The starting design was a nanobody directed at a DRBM domain-containing protein from Armillaria. All structures and outcomes below were computed rather than measured, so the effects on binding are predictions and may be mistaken.

Target sequence: MPSNRGTVELNNYLQSKGMLASLSWIESISGPRYGPTWTCICKIDGQVRGIGTGAQKHVARDVAASQALNTLIERHQ

Starting design: QVQLVESGGGSVQAGGSLRLSCAASGRTSNVRFLAWFRQAPGKERENVAVIIVSNGSTYYAESVKGRFTISRDNAKNTVYLQMNSLKPEDTAVYYCAALVPLPDDDDGNFGHTYWGQGTQVTVSS

Predicted complex (target, then binder):
Amino acid sequence: MPSNRGTVELNNYLQSKGMLASLSWIESISGPRYGPTWTCICKIDGQVRGIGTGAQKHVARDVAASQALNTLIERHQ
Amino acid sequence: QVQLVESGGGSVQAGGSLRLSCAASGRTSNVRFLAWFRQAPGKERENVAVIIVSNGSTYYAESVKGRFTISRDNAKNTVYLQMNSLKPEDTAVYYCAALVPLPDDDDGNFGHTYWGQGTQVTVSS
Repeated sequence: MPSNRGTVELNNYLQSKGMLASLSWIESISGPRYGPTWTCICKIDGQVRGIGTGAQKHVARDVAASQALNTLIERHQ
Repeated sequence: QVQLVESGGGSVQAGGSLRLSCAASGRTSNVRFLAWFRQAPGKERENVAVIIVSNGSTYYAESVKGRFTISRDNAKNTVYLQMNSLKPEDTAVYYCAALVPLPDDDDGNFGHTYWGQGTQVTVSS
């Protein structure tokens, strides 16, 4: 299942457009120390393009990145 | 150390509107982002909307775009969620969240998320 692919796909897309330097992250943690929740915000050119949560940082990052990628890729059929 | 108190939840018929408020108190000067999340029974908590404190930029989940509006009253440290054209699928506990950077951070982009206690929104058909 491609649940861990969001960050990789976003990085590849941004690199292909020469925009990788525009990517930045805000990461945070909350909840009990034995079961914390990660929140990750994906920004592109200073704009929030995705936000994810998860029990692990990479899960939260991948959710946020997938949202950001969807925003960047216009849907045309 | 930020405290968040949500209000404005309740029951409404489909098609109706509600406005949620979230009052932030404590050490609010360093809040970078304010957000609304929601959690329906049996589902994971999901983002609804975000506002960046520094420039007012907003982000919305696709499922609420065009129906929900996040806004902020700078003078009162209050964030709002105007919810229009409500659907039964919007039924959830809604949580206010604030992201505050840690003093010791490598890139200035790591912190803690503070959550409110939540307010119930119920949309009946």

Residues are numbered sequentially along each chain, not by an antibody scheme. The binder's CDR3 ran along an exposed target strand, with N109, G111 and T113 pairing backbone to backbone with target E27 and I29. Binder F33, I52 and L99 lay on a hydrophobic patch formed by target I26, I41 and V48. Binder F37, N47, V50 and Y59 gathered around target I51.

## Round 1

The predicted binding outcome for N109->F/G111->I, relative to the starting design, was a large loss. Both positions had hydrogen-bonded to the target backbone, but the variant could not be placed reliably. Either bulky side chain may have disturbed the strand pairing.

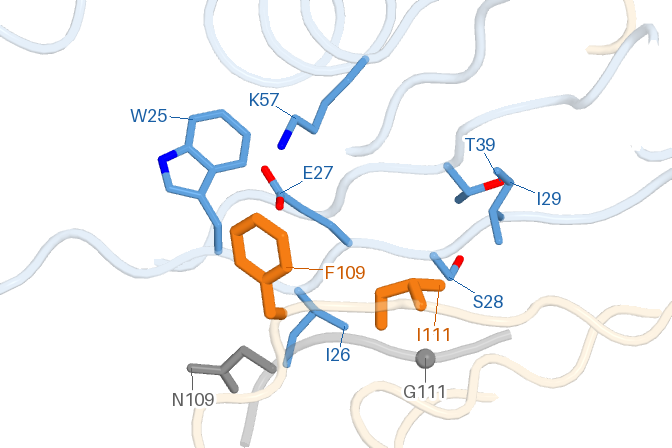
N109->F/G111->I, laid onto the earlier design's pose near target W25 to I29, with old side chains in gray, new ones in orange and target residues in blue. Each close-up shows one of several predicted models, with close polar atoms joined by dashes; the text follows the consensus of the predictions, so the two can differ.

## Round 2

In the F33->Y/G111->L variant, the modelled interaction with the target was strengthened. Y33 kept the ring's packing on target I26 and I41, gave up V48 and added a hydrogen bond to K43. L111 preserved the backbone pairing while gaining packing on target I26 and S28 and a backbone hydrogen bond to S28. Either replacement could have supplied the gain, and both were carried forward.

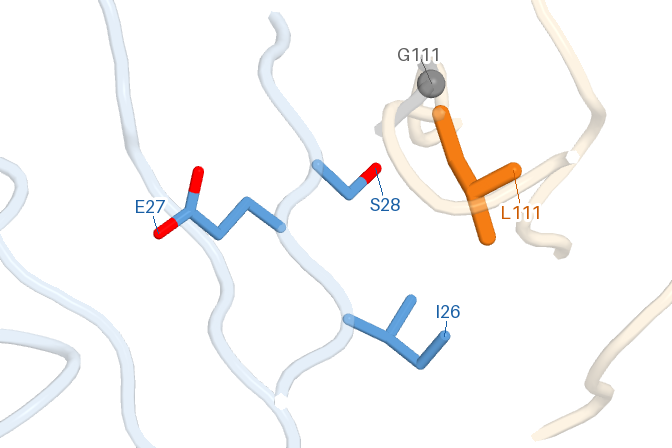
G111->L beside target I26, E27 and S28.

## Round 3

I52->V/T113->L amounted to a major downgrade to predicted binding. I52 had rested on target V48, and T113 had hydrogen-bonded to S28 and I29. No dependable binding geometry emerged, so the cause was uncertain, although leucine lacks the hydroxyl that suited the polar S28.

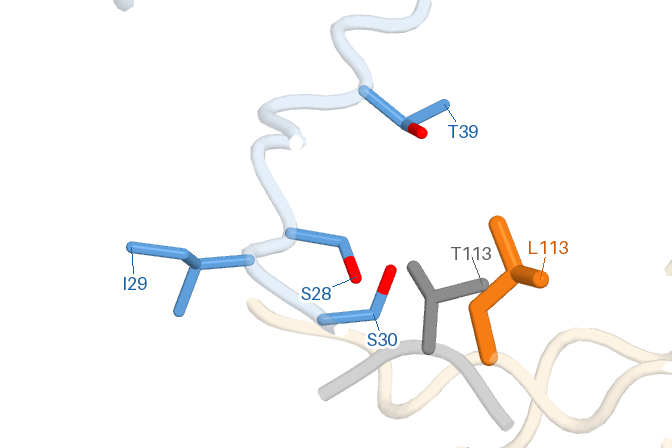
T113->L near target S28, I29, S30 and T39.

## Round 4

The N109->Y variant's predicted grip on the target was far looser than that of the running best. N109 had paired with the backbone of target E27, whereas the variant had no well-defined placement. This single replacement suggested that an aromatic ring fits poorly here, which could also account for round 1.

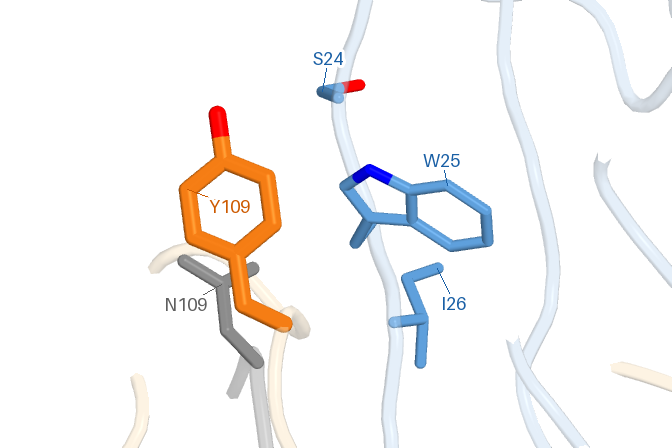
N109->Y near target S24, W25 and I26.

## Round 5

What F110->V/T113->G did was reduce predicted binding. F110 had lain against target E27, I29 and W38, while valine only grazed E27. G113 kept its backbone bonds but lost the side-chain bond to S28, and binder L111 and Y-free stretch neighbor H112 also lost packing. Reduced coverage or a more flexible backbone may have contributed.

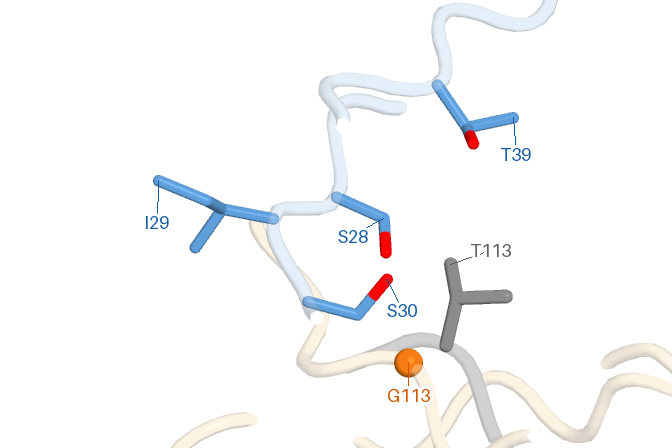
T113->G near target S28, I29, S30 and T39.

## Round 6

Against the running best, the computed binding outcome for I52->E was a gain. Packing on target V48 gave way to a salt bridge with K43, suggesting that this edge of the hydrophobic patch rewarded a complementary charge. The gain came even though binder R32 now sat near the likewise positive K43. E52 was carried forward.

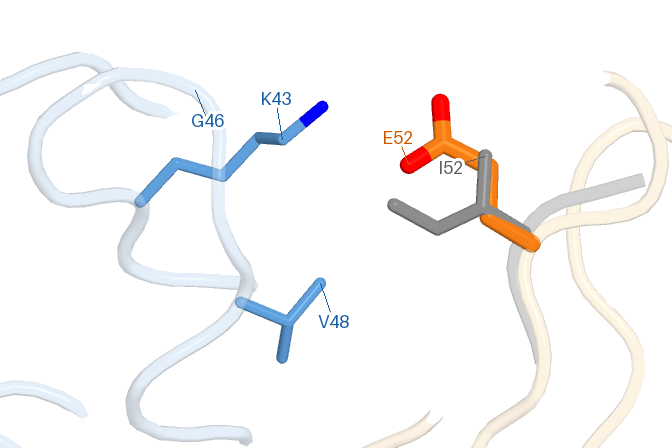
I52->E near target K43, G46 and V48.

## Round 7

In the Y33->L/N109->S variant, the predicted interaction was greatly weakened. L33 made only marginal contact with target I26 and I41 and could not hydrogen-bond to K43. S109 retained the backbone bond to E27. The contacts therefore pointed toward position 33, although neither replacement was tested alone.

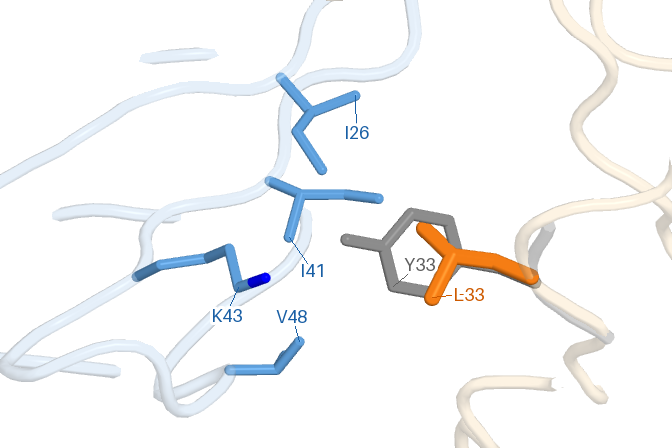
Y33->L near target I26, I41, K43 and V48.

## Round 8

L99->N/F110->L was a steep downgrade to modelled binding. N99 traded packing on target S28 and I41 for a hydrogen bond to S28, and binder H112 lost its backbone bond to that residue. L110 still reached target E27 and W38. Removing hydrophobic cover from I41 was a plausible cause.

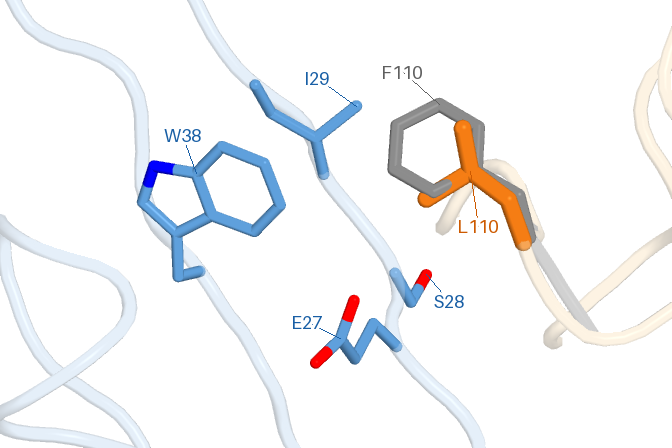
F110->L near target E27, S28, I29 and W38.

## Round 9

The Y33->R/N109->K variant's expected grip was much looser than before. With no credible placement, neither the Y33 contacts nor the backbone bond at 109 could be confirmed. Both replacements added positive charge, at position 33 right beside target K43.

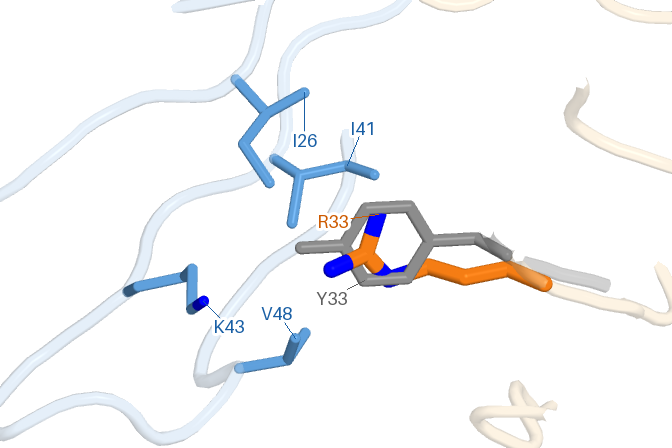
Y33->R near target I26, I41, K43 and V48.

## Round 10

On its own, Y33->R sharply reduced predicted binding. The complex was again poorly defined, so this replacement sufficed for a loss like that of round 9. Arginine probably covered target I26 and I41 less well than the ring and may have been repelled by K43.

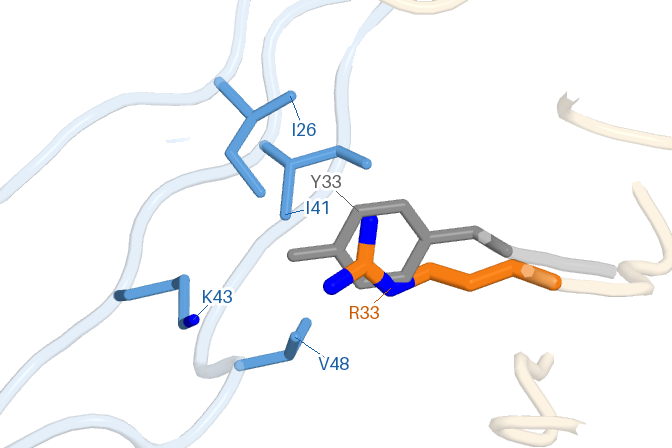
Y33->R beside target I26, I41, K43 and V48.

## Round 11

The predicted binding outcome for R32->V/F110->R, compared with the running best, was a loss. V32 removed the like-charge approach to target K43 but made no lasting contact. R110 lost the packing on target W38 and only brushed E27, forming no salt bridge despite their opposite charges. Any electrostatic relief apparently failed to compensate.

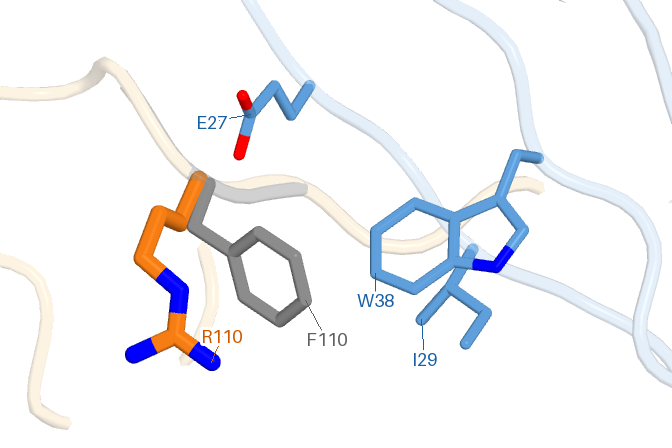
F110->R near target E27, I29 and W38.

## Round 12

In the Y33->Q variant, the computed interaction was severely weakened. The model gave no trustworthy arrangement of the complex. Glutamine is uncharged and could in principle hydrogen-bond to target K43, so the result suggested that position 33 depended on aromatic packing against I26 and I41.

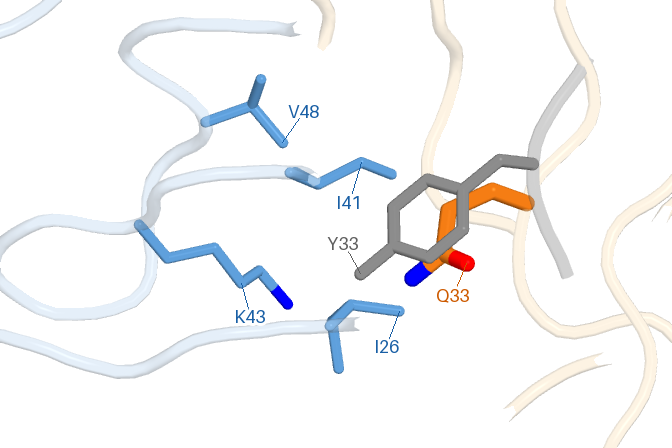
Y33->Q near target I26, I41, K43 and V48.

## Round 13

L111->N/T113->H represented a large downgrade to predicted binding. N111 kept the strand pairing but lost packing on target I26, and binder H112 lost its backbone bond to S28. H113 extended its contacts to target S30 and T39. The contacts did not readily explain so large a loss, although the added polar groups may have been costly to bury.

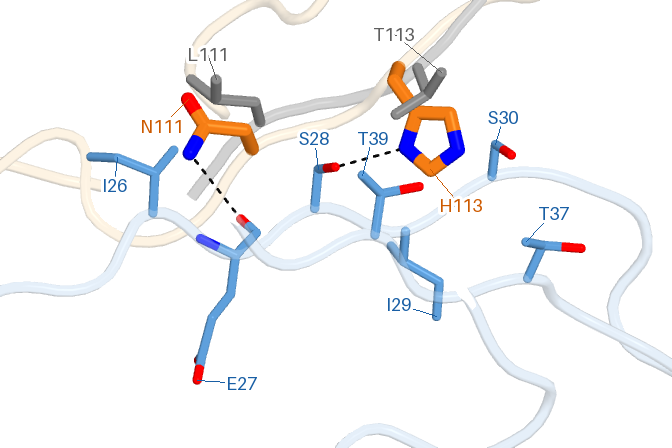
L111->N/T113->H along target I26 to S30, near T37 and T39.

## Round 14

The D106->P/H112->Y variant's modelled grip was tighter than before. Y112 kept the backbone bond to target S28 and the packing on S30, and packed on I29 in place of a hydrogen bond to its backbone. Position 106 had no persistent target contact in either form, but proline may have stiffened the loop. Binder R32 also no longer sat close to target K43. The two contributions could not be separated, and both replacements were carried forward.

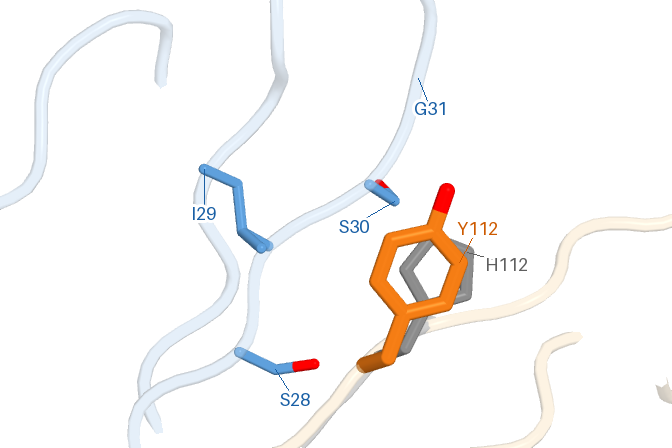
H112->Y beside target S28, I29, S30 and G31.

## Round 15

L99->F/F110->L left predicted binding about as it was. F99 packed on target S28 and T39 instead of S28 and I41, L110 retained only E27, and binder Y33 lost contact with I26. These shifts had little net effect, and the running best was kept.

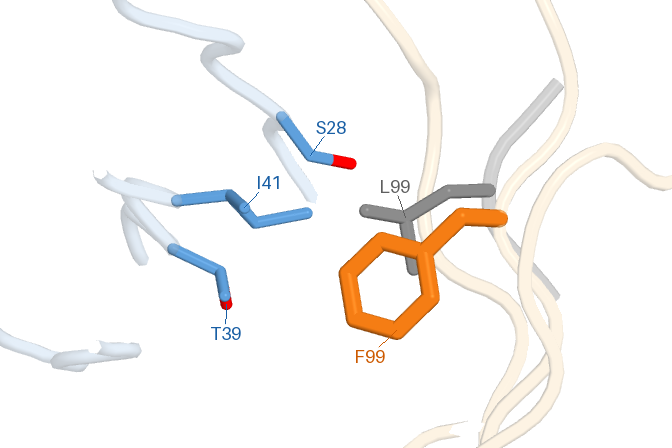
L99->F near target S28, T39 and I41.

## Round 16

The predicted binding outcome for F110->L alone, against the running best, was a wash. Leucine held on to target E27 but released I29 and W38, so those contacts seemed dispensable in this design. This implicated L99->N in the round 8 loss, though that round preceded P106 and Y112. F110 was retained.

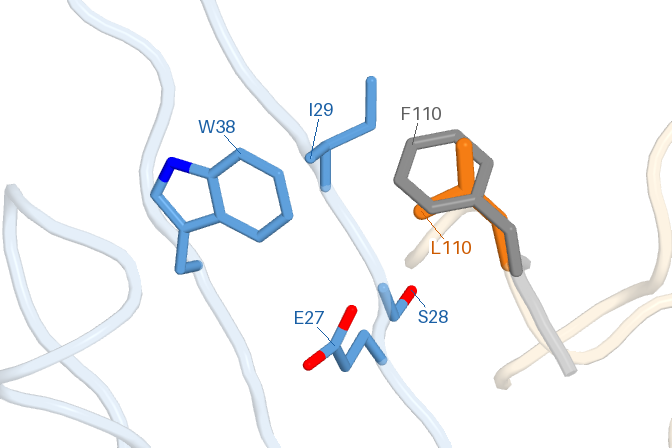
F110->L beside target E27, S28, I29 and W38.

## Round 17

In the E52->D variant, the predicted interaction was weakened. Aspartate still formed the salt bridge with target K43, but binder Y59 lost its hydrogen bond to the R49 backbone and binder N109 lost packing on I26. The shorter side chain may have reached the lysine only by shifting the binder. E52 was retained.

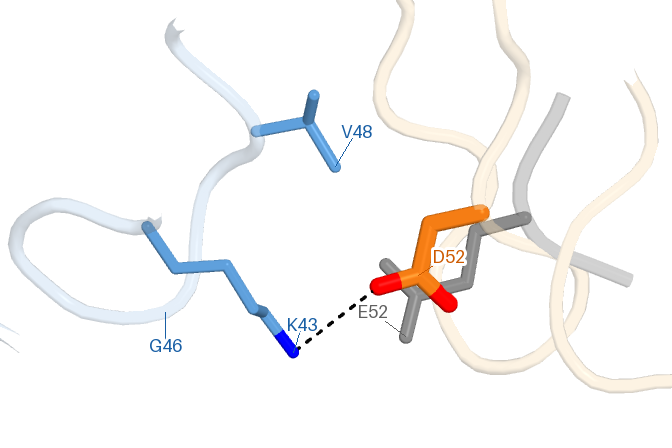
E52->D near target K43, G46 and V48.

## Overall best design

The best design came from round 14 and carried F33->Y/I52->E/D106->P/G111->L/H112->Y. It was predicted to bind far better than the starting design, with a confidently modelled interface.

Final sequence: QVQLVESGGGSVQAGGSLRLSCAASGRTSNVRYLAWFRQAPGKERENVAVIEVSNGSTYYAESVKGRFTISRDNAKNTVYLQMNSLKPEDTAVYYCAALVPLPDDPDGNFLYTYWGQGTQVTVSS

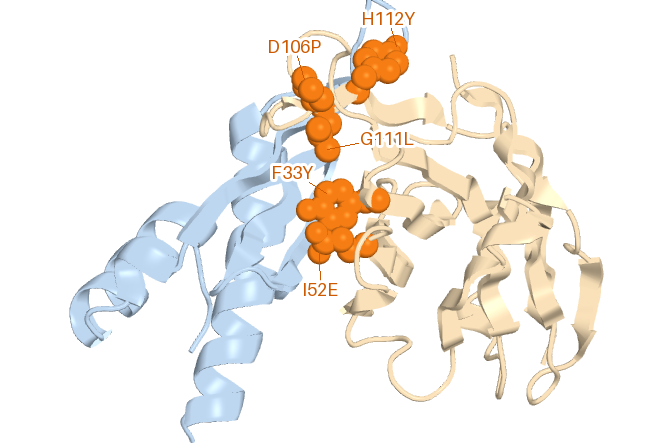
The whole final complex, with the target in pale blue, the binder in pale orange and side chains that differ from the start as orange spheres.

## What the target wants

The predictions favored a CDR3 paired with the backbone of target E27 and I29, with L111 covering I26, Y112 lying on I29 and S30, and the small polar T113 bonding to S28. Asparagine remained the preferred residue at binder position 109. Positions 99 and 110 accepted either leucine or phenylalanine in the combinations tested.

Beside that strand, the predictions favored an aromatic at binder position 33 over target I26 and I41, with tyrosine also reaching K43. Glutamate at 52 paired with the same lysine and outperformed both isoleucine and aspartate. Binder F37, N47, V50 and Y59 continued to surround target I51, but were never varied.

The clearest changes to avoid were arginine or glutamine at 33 and tyrosine at 109. Paired replacements also cautioned, less directly, against leucine at 33, polar residues at 99 or 111, valine or arginine at 110, and replacing T113.